Designing a minibinder against a bacterial acyl-CoA thioesterase

Target sequence: MPADTNAYGDIFGGWLLSWMDSAAGLTAARYAHGRAVTVAMDGMQFHEPVKVGDEVSVYAHIERVGRTSMTIAVEAWRRPRHVDTATKVTQAKFTFVAIDDNGKPRPIEGAQEQA

Starting binder sequence: GEEELAERIRRALREKFGDEVELDHLPMTEGYAIFFFRVKRLPSHREIKEIMEILLREVPDLPDRVIITMKMDKDGSPYREPSDLAEELRERLR

Backbone model:
């Protein structure tokens, strides 16, 4: 169950998860130059609730790339308006698979991995 | 530049969501983009996807690192400044 526990102004954990998944999906779609879908999520733990009025930031970046898959590391942090310090709410690793127009896995063009 | 891009996104958001989802500002720097959203209510899962589709469509040069900051506008407070959170996360994930 998400750590967002009630209607007392807390932000629902399911919402945060959806936000994290979408941020990861944006990152994956840009890297793969096309459609990508979530196939797995690992490591989700909610360390703190998020409150209405908090500034919530989701950071996503590519951690690892396979032939058709991408592992995207995602962290969510909160900062209450009256506080200068940020606190991690949760983190997770999402696995995305690049897909073709028929929804089948496709190879990711390798050129964007070379640095 | 940056303000013209932000205005295109604001227009697309307004057309889809009215005043319920607003882009406050969009600082871009080398290596990442930070989107500061202000919402009057939590968007649904579908609405979150629609927001992301707008971003993909309107931002032609989206970097590999994306920071999305959202503040619920429940008490009407203005979104004041870029968060130190975004800068801190940038350094941690460099």
């Amino acid at each position: 169950m998400p750590a967002d526990t009630n209607a007392y102004g807390d932000i629902f954990g399911g919402w945060l998860l959806s936000w994290m998944d979408s941020a990861a999906g944006l990152t994956a779609a840009r890297y793969a130059h096309g459609r990508a879908v979530t196939v797995a999520m690992d490591g989700m733990q909610f360390h703190e609730p998020v409150k209405v009025g908090d500034e919530v930031s989701v950071y996503a970046h590519i951690e690892r790339v396979g032939r058709t898959s991408m592992t995207i590391a995602v962290e969510a942090w909160r900062r209450p308006r009256h506080v200068d310090t940020a606190t991690k709410v949760t983190q997770a690793k999402f696995t995305f698979v690049a897909i073709d127009d028929n929804g089948k896995p496709r190879p990711i063009e390798g050129a964007q991995e070379q640095a | 530049g940056e303000e013209e891009l932000a205005e295109r996104i604001r227009r697309a958001l307004r057309e889809k969501f009215g005043d319920e989802v607003e882009l406050d500002h969009l600082p871009m720097t080398e290596g990442y983009a930070i989107f500061f959203f202000r919402v009057k209510r939590l968007p649904s899962h579908r609405e979150i996807k629609e927001i992301m589709e707008i971003l993909l469509r309107e931002v032609p040069d989206l970097p590999d690192r994306v920071i999305i900051t959202m503040k619920m506008d429940k008490d009407g407070s203005p979104y004041r400044e870029p968060s130190d959170l975004a800068e801190e996360l940038r350094e941690r994930l460099r």

All structures and binding outcomes described here are computed, not measured.

1. Should H45P be considered a downgrade from its parent, the starting binder, where H45 in helix 2 touches and hydrogen-bonds to target S18? No, it is a predicted upgrade, and this mutant becomes the parent. P45 still rests against target S18 without the hydrogen bond, and binder L85 gains contact with target V56 and R78. Proline often suits the beginning of a helix, so it may steady this segment.

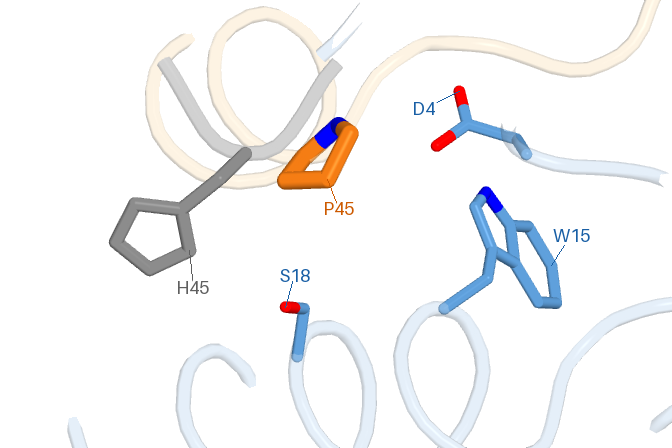
H45P is shown near target D4, W15 and S18, with the old side chain gray, the new one orange and target residues blue. In every panel, a dashed line is a polar contact in that particular model; the text follows the consensus of the predictions, so the two can differ.

2. How do R46K, L56V and M70R rate together? In helix 2, R46 has no steady partner, while L56 touches target L26, A29 and R30. M70, in strand 3, lies against target W15 and W19 and pairs backbones with target V56. The combination is predicted to be very harmful, so the parent stays. No reliable bound structure emerges. Placing a charge against the tryptophans is a plausible cause, although the shorter side chain at 56 may also contribute.

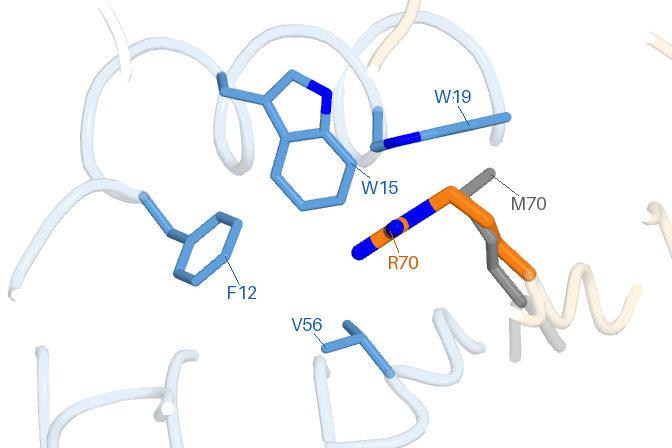
M70R is shown with target F12, W15, W19 and V56.

3. True or false: L42K, L55H and T69K together change binding very little? Loop residue L42 touches target I11 and W15, L55 in helix 2 meets target L26, and T69 in strand 3 contacts target E55 and hydrogen-bonds to target S57. False; predicted binding deteriorates sharply, and the parent is kept. The binder shifts: K42 loses target I11, H55 has no steady contact, and K69 keeps only target S57. Putting polar side chains on hydrophobic patches probably explains part of the loss.

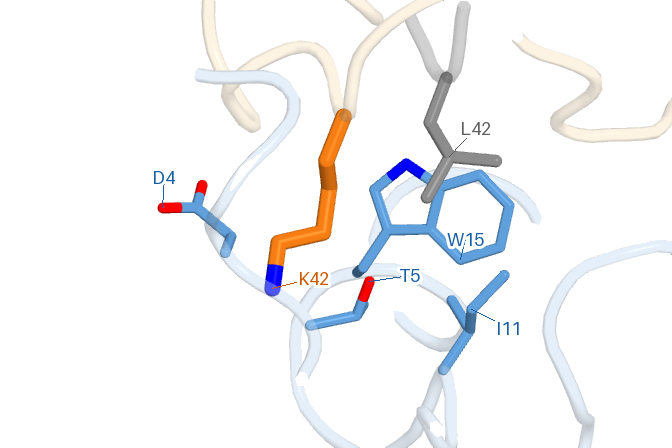
L42K is shown with target D4, T5, I11 and W15.

4. If the L89V and R92W mutant were built, would it beat the parent? Both original residues, in helix 3, touch target W77, and R92 sits near the like charge of target K88. Probably not; they are predicted to be even, and the parent stays. Both new residues contact target Y59, and W92 also hydrogen-bonds to target E75. These gains may simply offset leaving target W77.

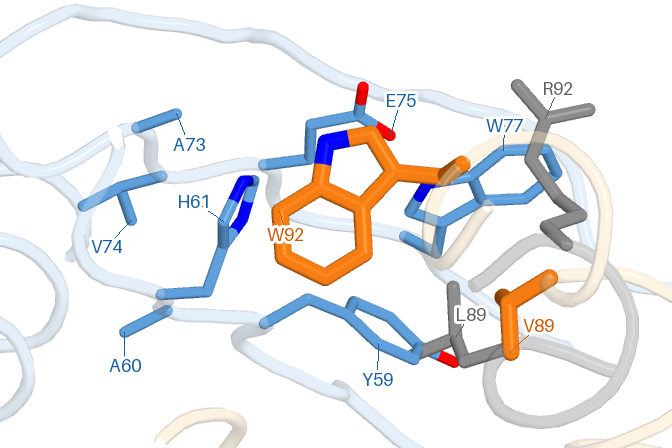
R92W and L89V are shown with target Y59, E75, W77 and their neighbors.

5. Do D84Y and L93F leave the target bound more firmly? The binder's loop residue D84 grazes target R79, and L93 in helix 3 rests on target Y59. No, the modelled hold is about as firm, so neither is carried forward. Y84 meets the target's own D84, and F93 touches target Y59 and E75, while binder I68 loses target A23. The larger rings seem to bring no net benefit as a pair.

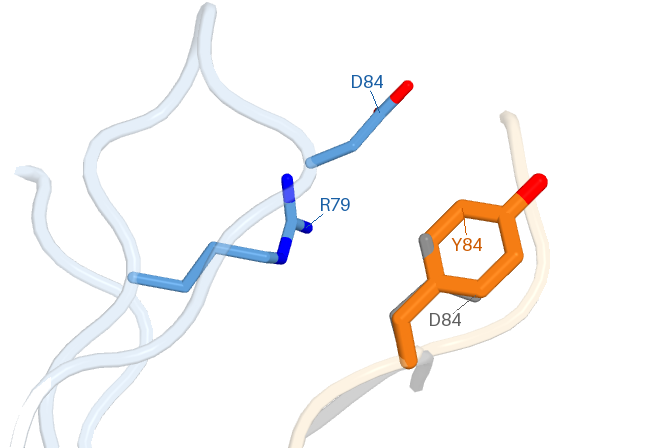
The binder's D84Y is shown with target R79 and D84.

6. What do L56V and L62T do to affinity? L56 in helix 2 and L62 in the following loop both cover target L26 and R30, and L56 also reaches target A29. They lower predicted affinity greatly, and the parent stands. Binder V56 keeps target L26 and makes a backbone hydrogen bond to target R30, but T62 only brushes that arginine. Two short, branched side chains probably cannot cover the patch as the leucines do.

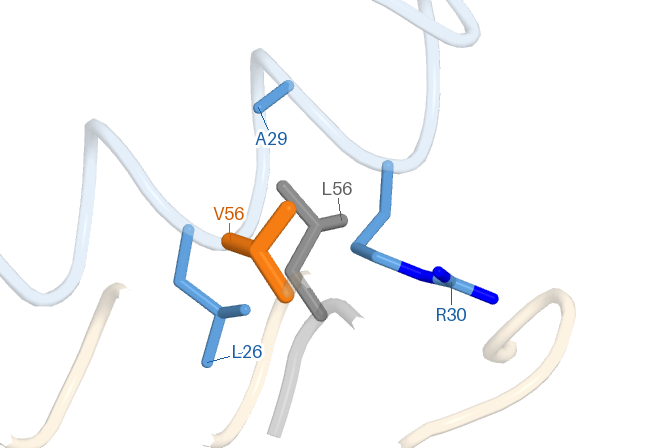
L56V is shown with target L26, A29 and R30.

7. Is E88V, at a helix 3 position that only skims target A86, a downgrade from the parent? No, it is predicted to be essentially a lateral move, and it is not kept. V88 has no steady target contact. Elsewhere, salt bridges form to target R81 and D84 while some contacts with target E55 and V56 disappear, changes that may cancel out.

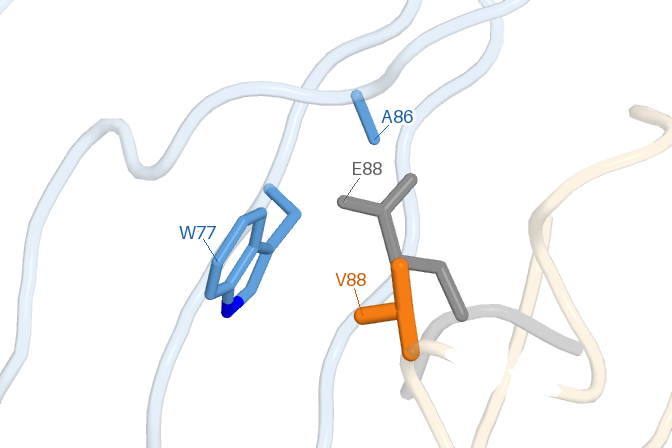
E88V is shown with target W77 and A86.

8. How does P63W rate, given that this loop proline makes no lasting contact with the target? It is most likely harmful, according to the prediction, and the parent remains. W63 does reach target L26 and R30, so its own contacts do not explain the decline. Proline may hold the loop in a useful shape that the added surface cannot make up for.

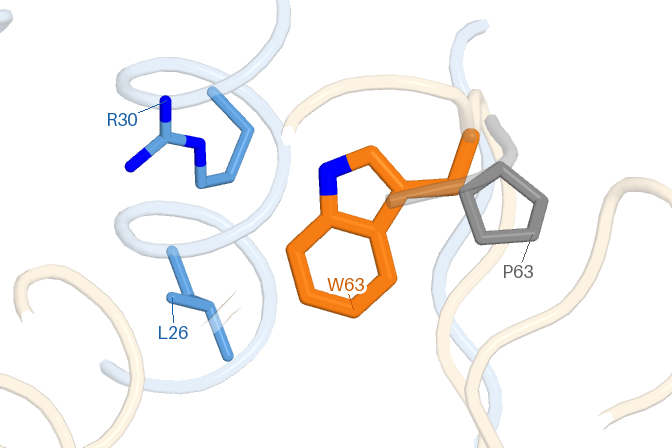
P63W is shown with target L26 and R30.

9. True or false: L56V, T69Q and S83V leave binding much as it is? L56 covers target L26, A29 and R30, T69 engages target E55 and S57, and loop residue S83 hydrogen-bonds to target E55. False; computed binding is far weaker, so the parent stays. Binder V56 retains only target L26, Q69 hydrogen-bonds to target E55 instead of S57, and V83 loses contact. Binder L85 also leaves target E55, V56 and S57. L56V is a suspect, being shared with mutants 2 and 6, but none of these tests it alone.

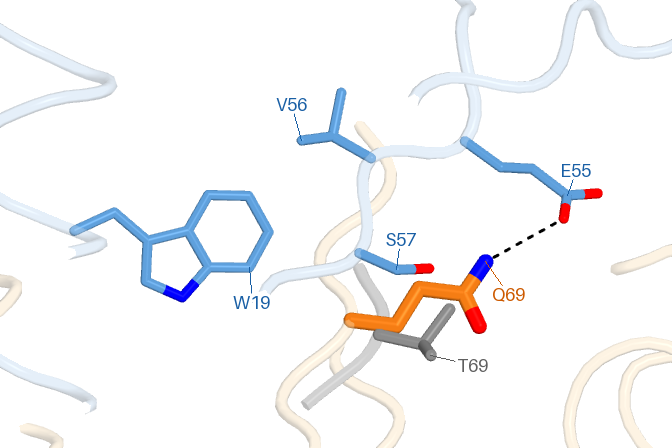
T69Q is shown with target W19, E55, V56 and S57.

10. Would a mutant carrying V39L in strand 2 and S77E in a loop beat the parent, where neither position steadily touches the target? Most likely, yes; predicted binding improves, and this becomes the parent. L39 reaches target W15, and E77 forms a backbone hydrogen bond with target R81. Leucine may fill space beside the tryptophan, and glutamate may suit the nearby positive charge, but the credit cannot be divided.

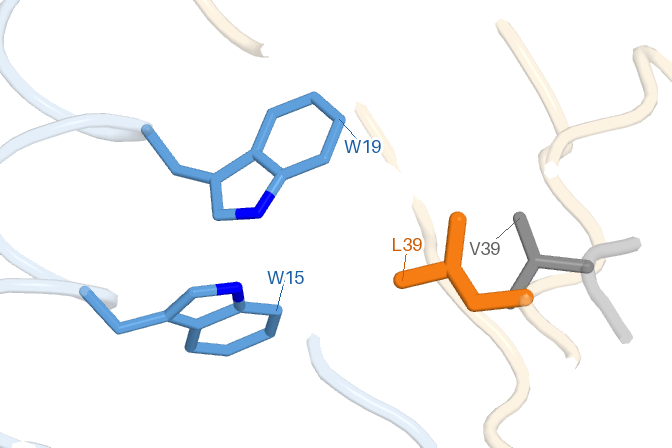
V39L is shown with target W15 and W19.

11. Is the target held more firmly with V59Q, D84S and L93F? In the binder's loops, V59 makes a backbone hydrogen bond to target R30 and D84 grazes target E55 and R79, while L93 in helix 3 touches target Y59. Yes, the predicted hold is firmer, and all three pass into the new parent. Q59 only brushes target L26, S84 keeps the same faint contacts, and F93 adds target E75. Binder Y32 also gains a hydrogen bond to target Y59. Aromatic packing may help, but L93F brings no gain alongside D84Y in mutant 5, so it cannot take sole credit.

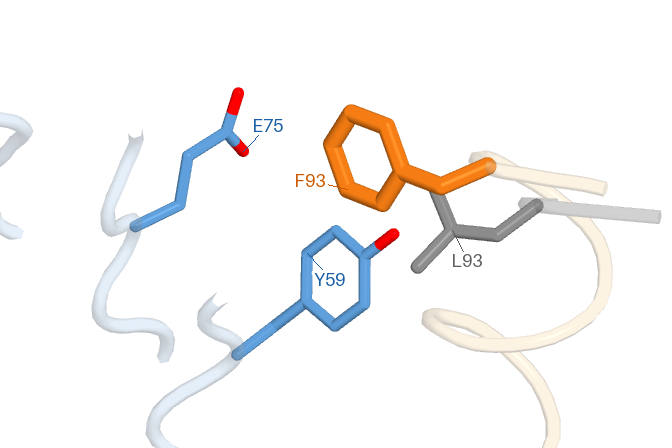
L93F is shown with target Y59 and E75.

12. What does D61I, at a loop position with no steady target partner, do to affinity? Nothing meaningful; predicted affinity holds steady, and the parent is retained. I61 just reaches target R30, and probably buries too little of its hydrophobic surface to matter.

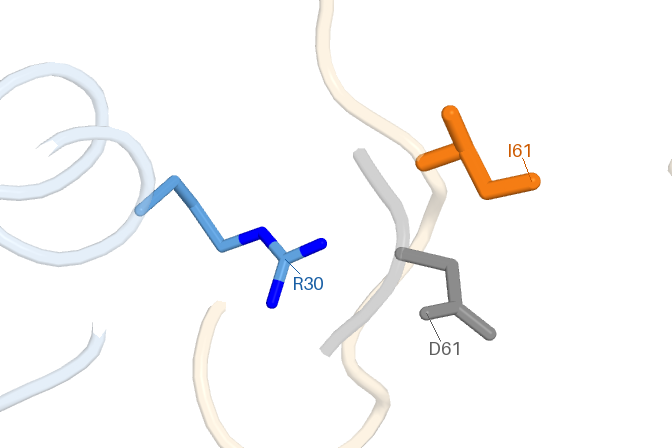
D61I is shown with target R30.

13. Should M52V count as a downgrade, given that this helix 2 methionine lies across target S22, G25 and L26? No, the prediction puts it about level with the parent, which stays. Binder V52 touches only target S22, and the other contacts are unchanged. Methionine's extra reach appears dispensable, perhaps because neighboring binder residues still cover target L26.

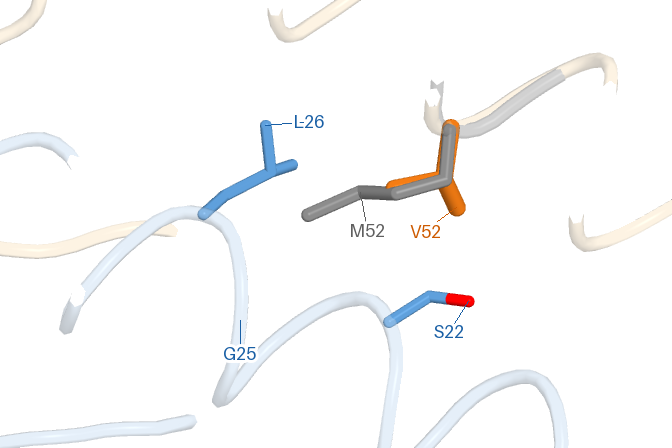
M52V is shown with target S22, G25 and L26.

14. How do I51W and R65Y rate as a pair? I51 in helix 2 sits against target W19, and R65 in strand 3 lightly touches target Y59. They are predicted to be strongly harmful, and neither is kept. W51 still meets target W19, and Y65 contacts target Y59 and H61, but binder F35 loses target L26 and binder L39 loses target W15. The bulky tryptophan may crowd its neighbors, although its effect is not isolated.

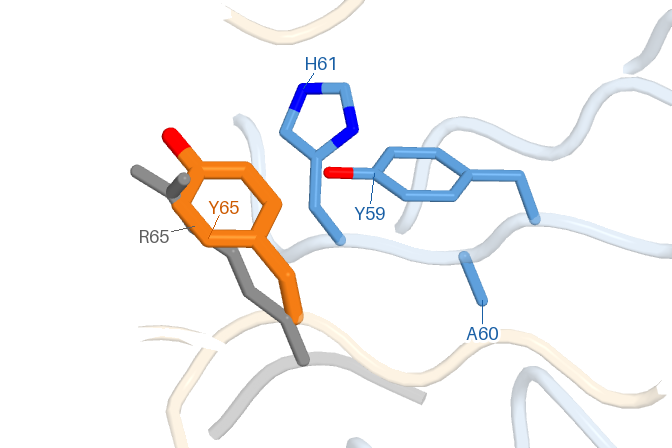
R65Y is shown with target Y59, A60 and H61.

15. True or false: R41K and D61L, both at loop positions without steady target contacts, change binding very little? True, as modelled, so the parent stands. Neither K41 nor L61 engages the target. As with D61I, a hydrophobic residue at 61 seems to find little to cover.

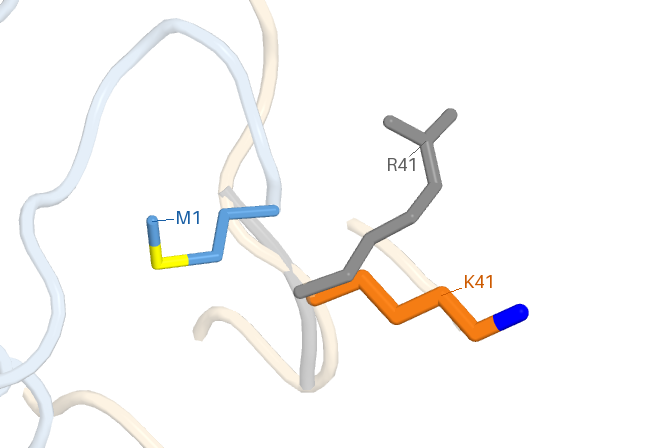
R41K is shown with target M1.

16. If built, would P43K beat the parent, whose loop proline makes a backbone hydrogen bond to target W15? Probably not; it is predicted to fall short, and it is dropped. K43 preserves the hydrogen bond, but binder L39 and I48 both lose target W15. Proline's rigidity may help arrange these side chains around the tryptophan.

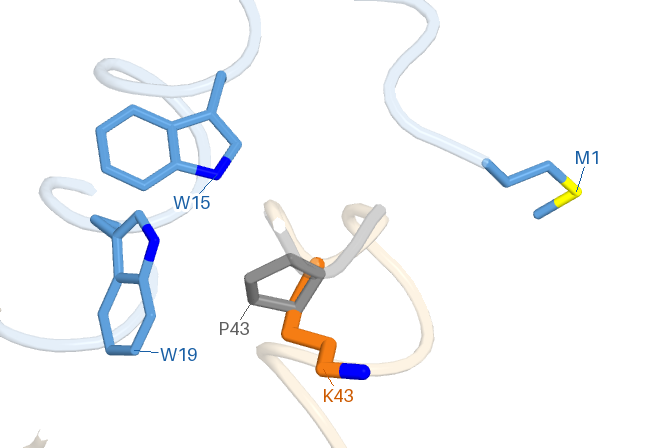
P43K is shown with target M1, W15 and W19.

The best design overall carries V39L, H45P, V59Q, S77E, D84S and L93F. It is predicted to bind far better than the starting binder, with a confidently modelled interface.

Final binder sequence: GEEELAERIRRALREKFGDEVELDHLPMTEGYAIFFFRLKRLPSPREIKEIMEILLREQPDLPDRVIITMKMDKDGEPYREPSSLAEELRERFR

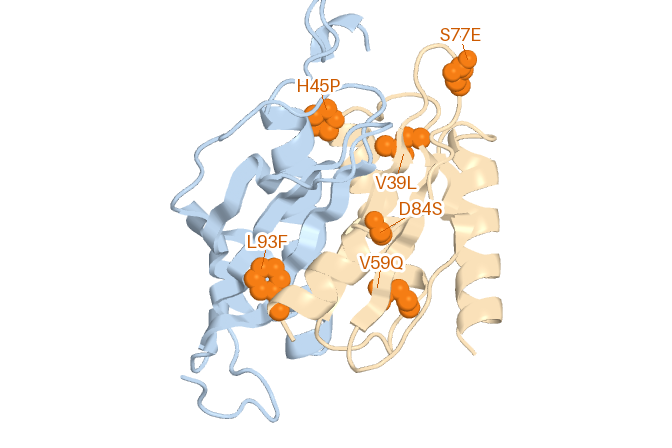
The whole final complex is shown with the target pale blue, the binder pale orange and the side chains that differ from the start as orange spheres.

Against this target, the predictions favor well-fitted hydrophobic side chains over two helical patches. Binder L39, L42, I48, I51, I68 and M70 surround target W15 and W19, while binder F35, L55, L56, L62 and V66 cover target L26. Position 52 accepts either methionine or valine.

They also favor a binder strand that pairs with the target's backbone, joining binder I68, M70 and M72 to target V58, V56 and D54. Beside it, the small hydroxyl side chains of binder T69 and S83 hydrogen-bond to target S57 and E55, respectively. Binder L85, L89 and F93 supply nonpolar surface around target W77 and Y59. Proline is preferred at binder positions 43, 45 and 63, probably for the shape it imposes.

The predictions argue against charged or polar residues at binder positions 42, 55 and 70, shorter ones at 56 and 62, longer ones at 69, and extra bulk at 51, though each of these warnings rests on combined substitutions. Hydrophobic side chains at the peripheral positions 61 and 88 offer no predicted gain.